# A nanobody against a Marinobacter SOS cell division inhibitor

Our target is an SOS cell division inhibitor from an unclassified Marinobacter, possibly just one domain of it: MPLTLEKLDDLNDELRQALVAENWSGFSDLNSLIQPAVEGVMTSLRAGEVSPEAVQERLETLQSLCLEAQGGAERTREEARAALKDIQRNQQATRAYHNVQGGPAG

Our starting binder is a 118-residue nanobody: QVQLVETGGGLVQAGGSLRLSCATSGFTDDILRMGWYRQAPGKERELVASISFMGRTNYADSVKGRFTISRDNAKNTISLEMNSLKPDDTAVYYCNIRLLGDSGGDNWGQGTQVTVSS

This is the structural model for those sequences.
Amino acid sequence: MPLTLEKLDDLNDELRQALVAENWSGFSDLNSLIQPAVEGVMTSLRAGEVSPEAVQERLETLQSLCLEAQGGAERTREEARAALKDIQRNQQATRAYHNVQGGPAG
Amino acid sequence: QVQLVETGGGLVQAGGSLRLSCATSGFTDDILRMGWYRQAPGKERELVASISFMGRTNYADSVKGRFTISRDNAKNTISLEMNSLKPDDTAVYYCNIRLLGDSGGDNWGQGTQVTVSS
Repeated sequence: MPLTLEKLDDLNDELRQALVAENWSGFSDLNSLIQPAVEGVMTSLRAGEVSPEAVQERLETLQSLCLEAQGGAERTREEARAALKDIQRNQQATRAYHNVQGGPAG
Repeated sequence: QVQLVETGGGLVQAGGSLRLSCATSGFTDDILRMGWYRQAPGKERELVASISFMGRTNYADSVKGRFTISRDNAKNTISLEMNSLKPDDTAVYYCNIRLLGDSGGDNWGQGTQVTVSS
């Protein structure tokens, strides 16, 4: 197997593990490796060293991983947004209790 | 120019320990994977241990539980701690890094001899 295909397989494996762990920052760090890995495989394809089918299969895997990560990161952001609203509501309630305990100056 | 320099090889009795180190330099591309390979006389070079971009480790079955790979990103070094050595571990050990980008390809050190006597 040509080295460029091995590199893309290595990258897809890293992306898959980051996805399973819901490690969105790790996934984001890996994003910078995508362009050089794909360009390497395309170079091998143009040189006739790999089949179009082998390349297409790996690109479809990469696409699927990125799309799934996009959805997972969005869900995580929505959950944090909901939690923030709860915290803000409880902070307002806490201030109300504080105001009841405090007396007017007078 | 990419350079890899292995140290720590030598002669050791069976059951003993050695620590190999590999200093890497001469590149700006990201490292996709780092590893140690070995080649015994008359045999093909084989993977011993690797560590990925995200820090995941992989070991050959014959060394699991005895060898540990680690890296120090600040010093651009990788290490292989070898414990409970056996005569079958006798080989030349090579450091390897797999780079992306224009420096791409696999890069190999010169190798360090490990000899385990029974």

The site is largely helical. The target's acidic E6, D10, D13 and E14 form salt bridges with nanobody arginines, while its L30, L33, P36 and A37 offer a nonpolar surface to the binder's F53, M54 and L100. Target K7 lies against CDR3.

Nothing here has been made or assayed, so every structure and outcome is computed. Numbering is sequential along each chain, with no antibody scheme, and replacements are always in the binder. We compare each mutant with the incumbent, the best design so far.

## D30N, L99Q and G104D

In CDR1, D30 rests on target L33. In CDR3, L99 hydrogen-bonds through its backbone to target K7, which G104 only grazes.

This mutant is a better predicted binder and becomes the incumbent. N30 also reaches target P36, Q99 keeps the backbone bond, and G105 gains one to K7. D104 sits near a like charge, target E49. The extra contacts may explain the gain, but we cannot credit any single replacement.

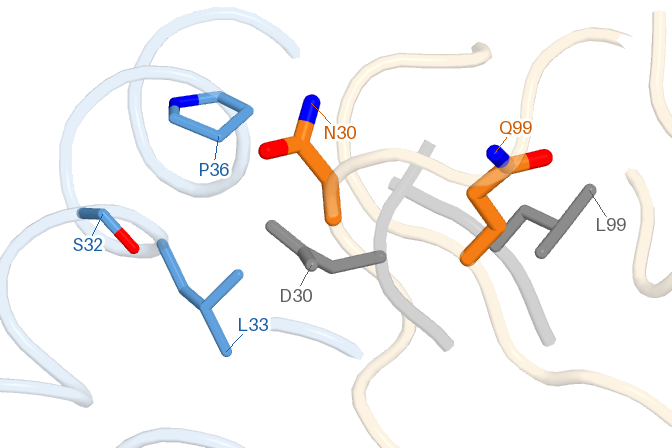
D30N and L99Q near target S32, L33 and P36, with old side chains gray, new ones orange and target residues blue. In every panel, a dashed line is a polar contact in that particular model; the discussion ignores those that don't recur across predictions.

## L100M, G101L and D102Q

All three sit in CDR3. L100 packs against target K7, L33, P36 and A37, G101 brushes P36, and D102 has no steady partner.

The modelled interface deteriorates sharply. M100 adds target L11, L101 leans on P36, and Q102 makes a backbone bond to K7, yet G105 loses its own. Perhaps the larger residues reshape the loop unfavorably.

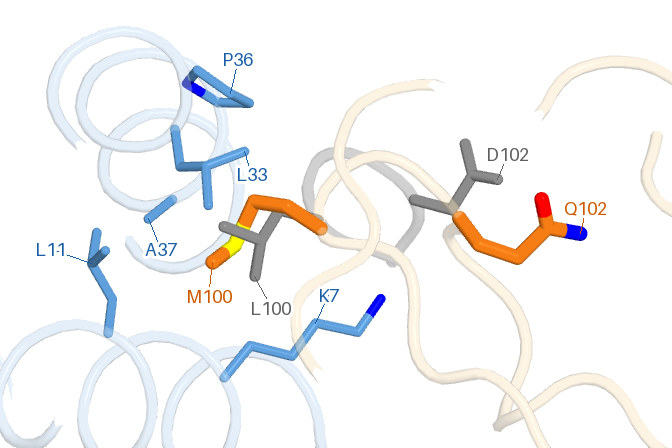
L100M and D102Q with target K7, L11, L33, P36 and A37.

## D102K

Now D102, which has no lasting target contact, changes alone and reverses its charge.

The replacement is expected to help, and we carry it forward. K102 lightly touches target E39, G40 and T43. Elsewhere, the binder's R33 gains a salt bridge to target E14, while M54 loses contact with that glutamate. A positive charge probably suits this acidic neighborhood, even without a salt bridge of its own.

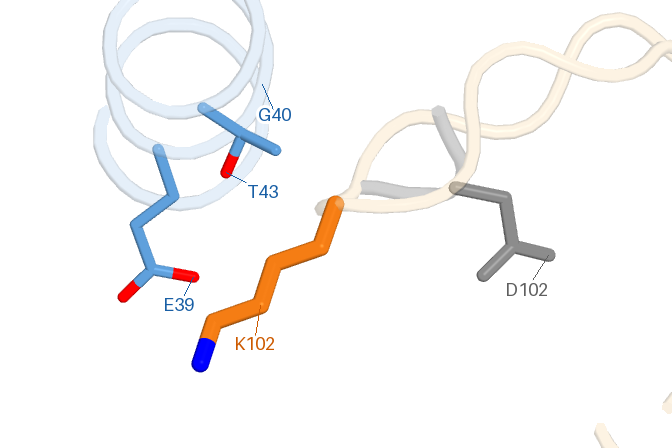
D102K with target E39, G40 and T43.

## M54I

M54, in CDR2, lies against target G26 and L30.

Isoleucine makes a far poorer predicted binder, with no reliable placement on the target. We have no new contacts to read, but a branched side chain may fit badly where flexible methionine settles against a helix.

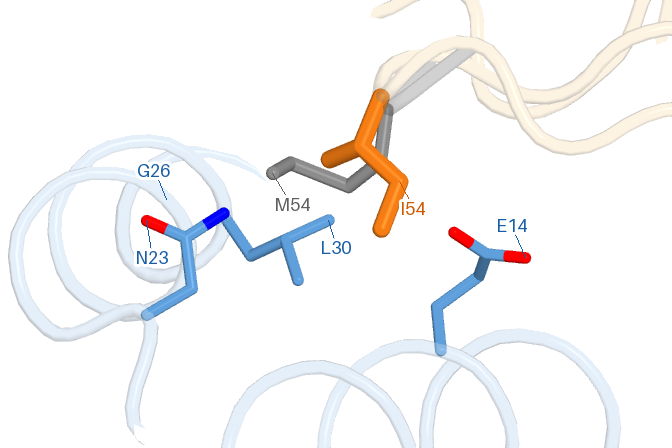
M54I laid onto the earlier pose, with target E14, N23, G26 and L30.

## F53L, G101Y and S103D

The CDR2 residue F53 covers target D29, L30 and L33. G101 skims target P36 and G40, and S103 skims T4 and K7.

Together, these are expected to hurt. L53 no longer reaches target L33, and although Y101 packs on P36, the binder's R98 loses its salt bridge to target D10. D103 only brushes target T4. Either loss could contribute.

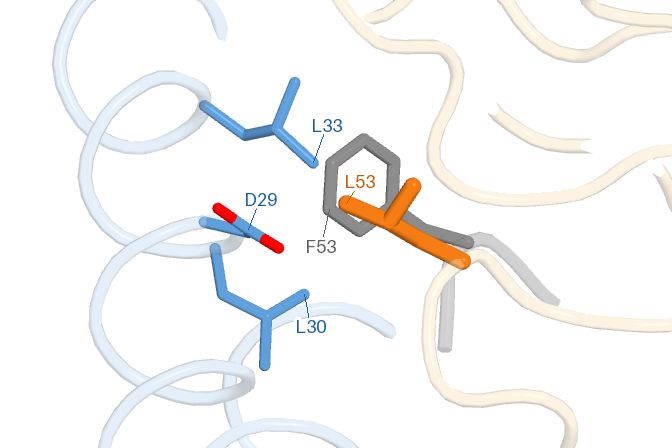
F53L with target D29, L30 and L33.

## D29S

The binder's own D29, in CDR1, makes no steady contact with the target.

With serine, we get a poorer predicted binder. S29 finds no partner either, so the contacts leave this result unexplained.

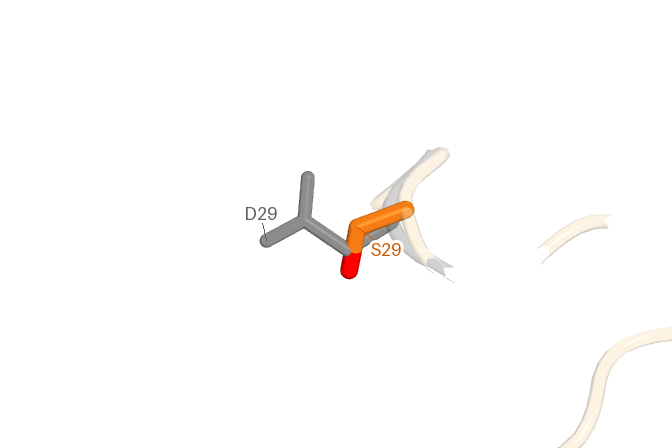
D29S, with no target residue close enough to draw.

## G101W

We return to G101, with its faint touch on target P36 and G40, and give it tryptophan.

The modelled interface deteriorates badly. For all its size, W101 hardly meets P36. The binder also loses R33's bridge to target E14 and D104's hydrogen bond to the backbone of target L3. The loop may need glycine's small size or flexibility.

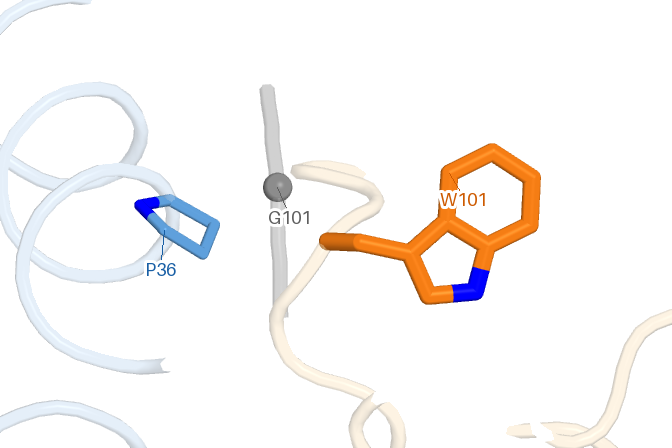
G101W with target P36.

## L100N

Here a polar amide replaces the leucine that spans target K7, L33, P36 and A37.

That is expected to hurt. N100 hydrogen-bonds to the backbone of target L33 and packs on that residue, but gives up the others, and D104 loses target L3. The new bond apparently cannot repay the lost nonpolar packing.

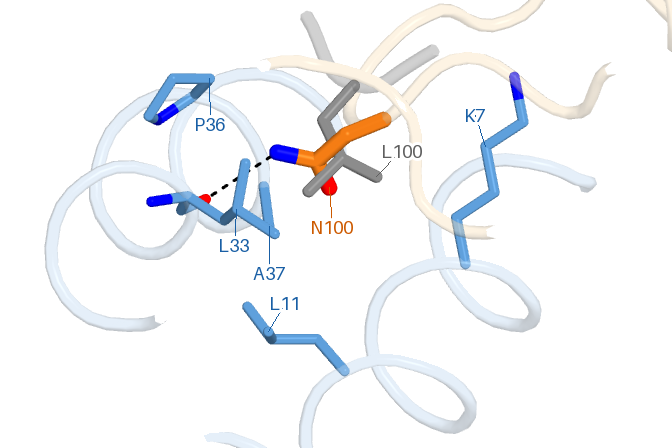
L100N with target K7, L11, L33, P36 and A37.

## G105R

G105, in CDR3, offers a backbone hydrogen bond to target K7.

The modelled interface improves, and this mutant takes over as incumbent. R105 keeps the same bond and adds no clear contact, so the contacts do not explain the gain. It might steady the loop or complement the target's overall negative charge.

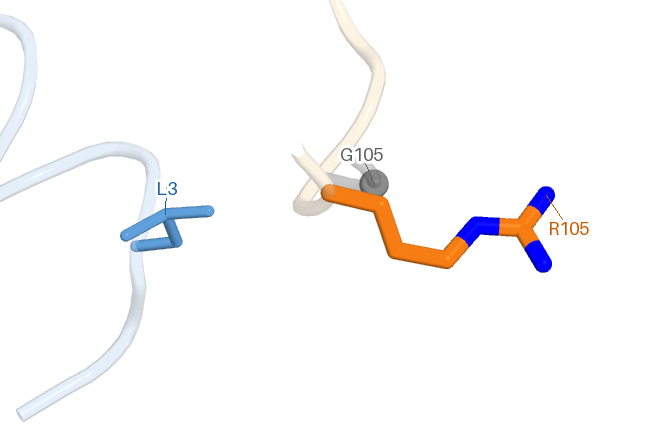
G105R with target L3.

## L100F

Next, an aromatic ring replaces L100 against target K7, L33, P36 and A37.

The result is a poorer predicted binder. F100 keeps those partners, but its surroundings suffer: F53 loses target L33, and the incumbent's backbone bonds from G101 to target P36 and from S103 to target K7 disappear. The ring probably crowds a space that leucine fits.

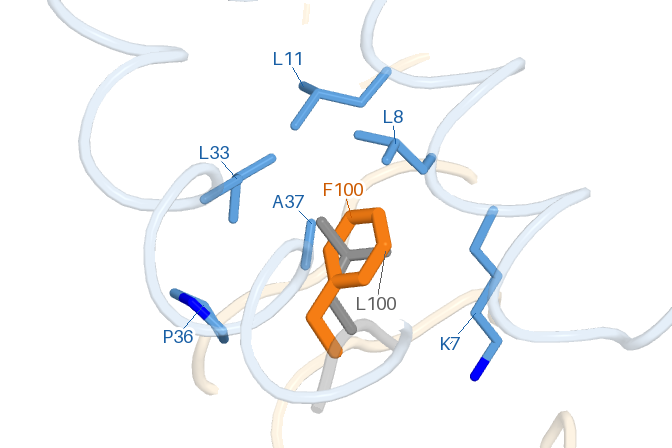
L100F with target K7, L8, L11, L33, P36 and A37.

## L32K, Q99Y and D104L

L32, in CDR1, sits on target D10, L11 and L33. Q99 bonds through its backbone to target K7. D104 lies along target P2, L3 and T4, hydrogen-bonding to the backbone of the last two.

This combination is expected to hurt greatly, and the nanobody adopts a different pose. K32 pairs with target E14, Y99 has no steady contact, and L104 moves onto target K7 and L11. Losing both nonpolar packing and hydrogen bonds may unseat the original arrangement.

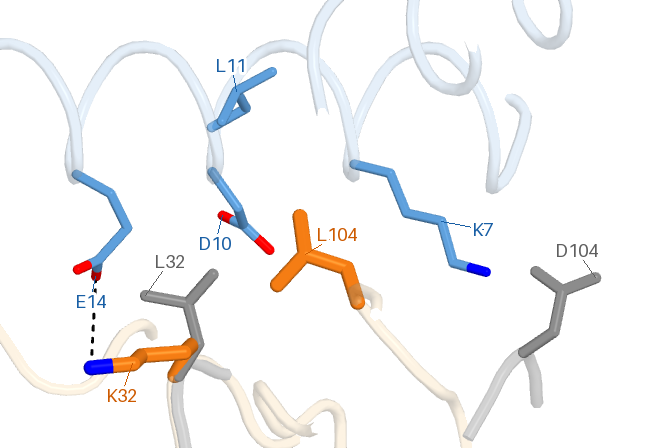
D104L and L32K with target K7, D10, L11 and E14, the old binder laid onto the new pose.

## F53N, D104S and D106Y

F53 covers target D29, L30 and L33, D104 holds the target's N-terminal backbone, and D106, in CDR3, touches target L3.

We get a much poorer predicted binder, for which no convincing pose emerges. Disturbing separate parts of the interface at once may be too much, though we cannot apportion the blame.

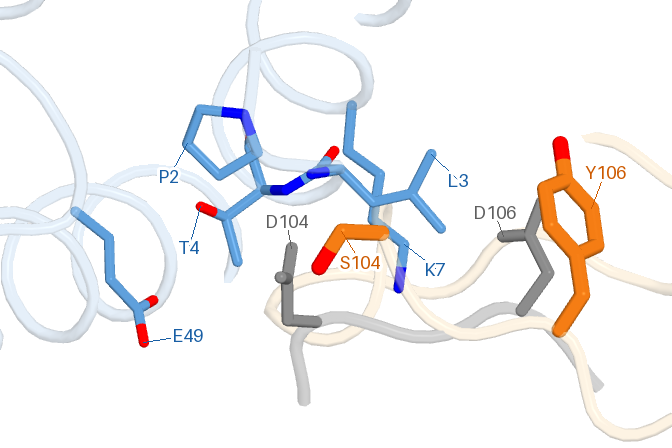
D104S and D106Y laid onto the earlier pose, with target P2, L3, T4, K7 and E49.

## D106L

D106 packs against target L3, and here it alone becomes leucine.

The modelled interface deteriorates. L106 still touches L3, and R98 even gains packing on target D10. Pairing leucine with leucine sounds attractive, and the contacts do not say why it falls short.

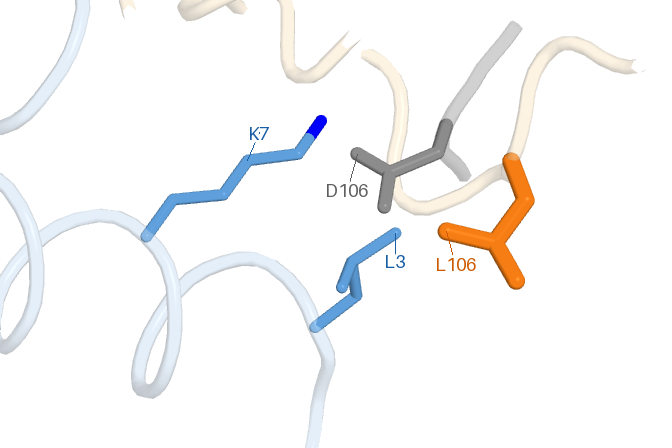
D106L with target L3 and K7.

## L32V, R56L and K102Y

L32 contacts target D10, L11 and L33. R56, in CDR2, forms a salt bridge with target E14 and packs on Q17. K102 grazes target T4, E39, G40 and T43.

These replacements are expected to hurt severely, and the pose becomes uncertain. Shortening a packing residue while removing positive charge beside an acidic surface is a plausible cause.

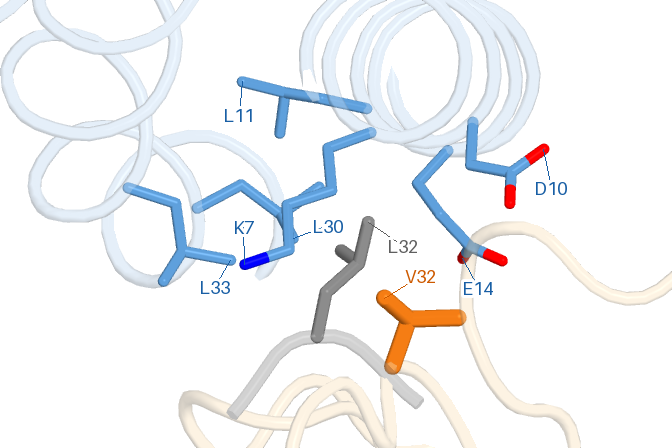
L32V with target K7, D10, L11, E14, L30 and L33.

## R56K, K102H and D106L

Again we start from R56 paired with target E14, K102 near target E39, and D106 on target L3.

This mutant is a far poorer predicted binder. K56 merely brushes target Q17, H102 brushes target K7, and L106 has no steady partner. Although D104 gains a bridge to K7, target E14 loses its bridges to positions 33 and 56. Lysine may not substitute for arginine's broad charged group, but the other replacements cloud that inference.

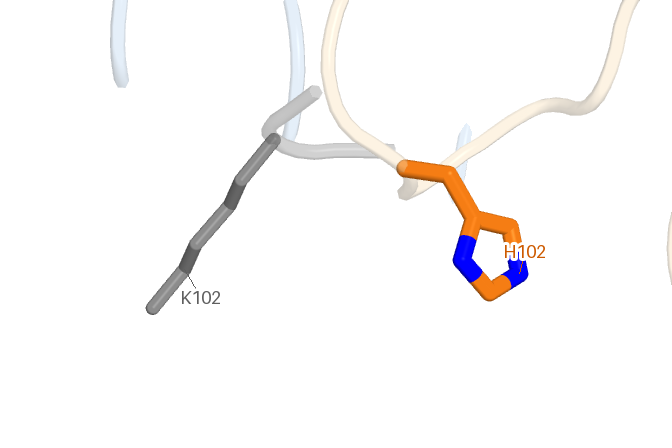
K102H, with the old binder laid onto the new pose and no target residue close enough to draw.

## L32F

L32, nestled against target D10, L11 and L33, becomes phenylalanine.

The modelled interface deteriorates markedly. F32 keeps those contacts and extends to target E14, which loses its salt bridge with the binder's R33 and its packing with S52. The ring seems to intrude on that polar network.

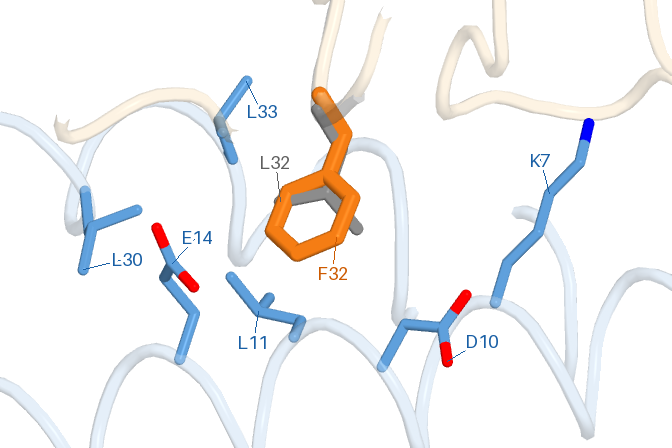
L32F with target K7, D10, L11, E14, L30 and L33.

## The overall best and what the target wants

The best design carries D30N, L99Q, G104D, D102K and G105R. It is a far better predicted binder than the start, with a confidently modelled interface: QVQLVETGGGLVQAGGSLRLSCATSGFTDNILRMGWYRQAPGKERELVASISFMGRTNYADSVKGRFTISRDNAKNTISLEMNSLKPDDTAVYYCNIRQLGKSDRDNWGQGTQVTVSS

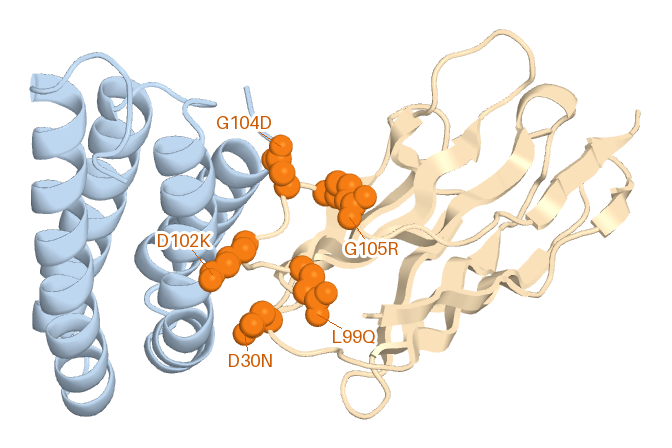
The final complex, target pale blue and binder pale orange, with side chains that differ from the start as orange spheres.

So what do the predictions favor? First, a closely fitted nonpolar core. The binder's L32, F53, M54 and L100 cover target L11, L30, L33, P36 and A37. Single replacements support leucine at 32 and 100 and methionine at 54, while the case for F53 rests on its contacts and on combined replacements.

Second, they favor positive charge facing the acidic surface. The binder's R33, R56 and R98 pair with target E6, D10 and E14, with S52 also hydrogen-bonding to E14. K102 and R105 each bring a predicted gain of their own.

Third, they favor a CDR3 that keeps its backbone bonds to target K7 and P36, with glycine at 101 and D104 holding the target's N-terminal backbone.

The models argue against aromatic bulk at binder positions 32, 100 and 101, isoleucine at 54, and asparagine at 100. They also prefer aspartate to the substitutes tried at 29 and 106, for reasons the contacts do not reveal. On this target, a new contact is worth little if the neighboring residues lose theirs.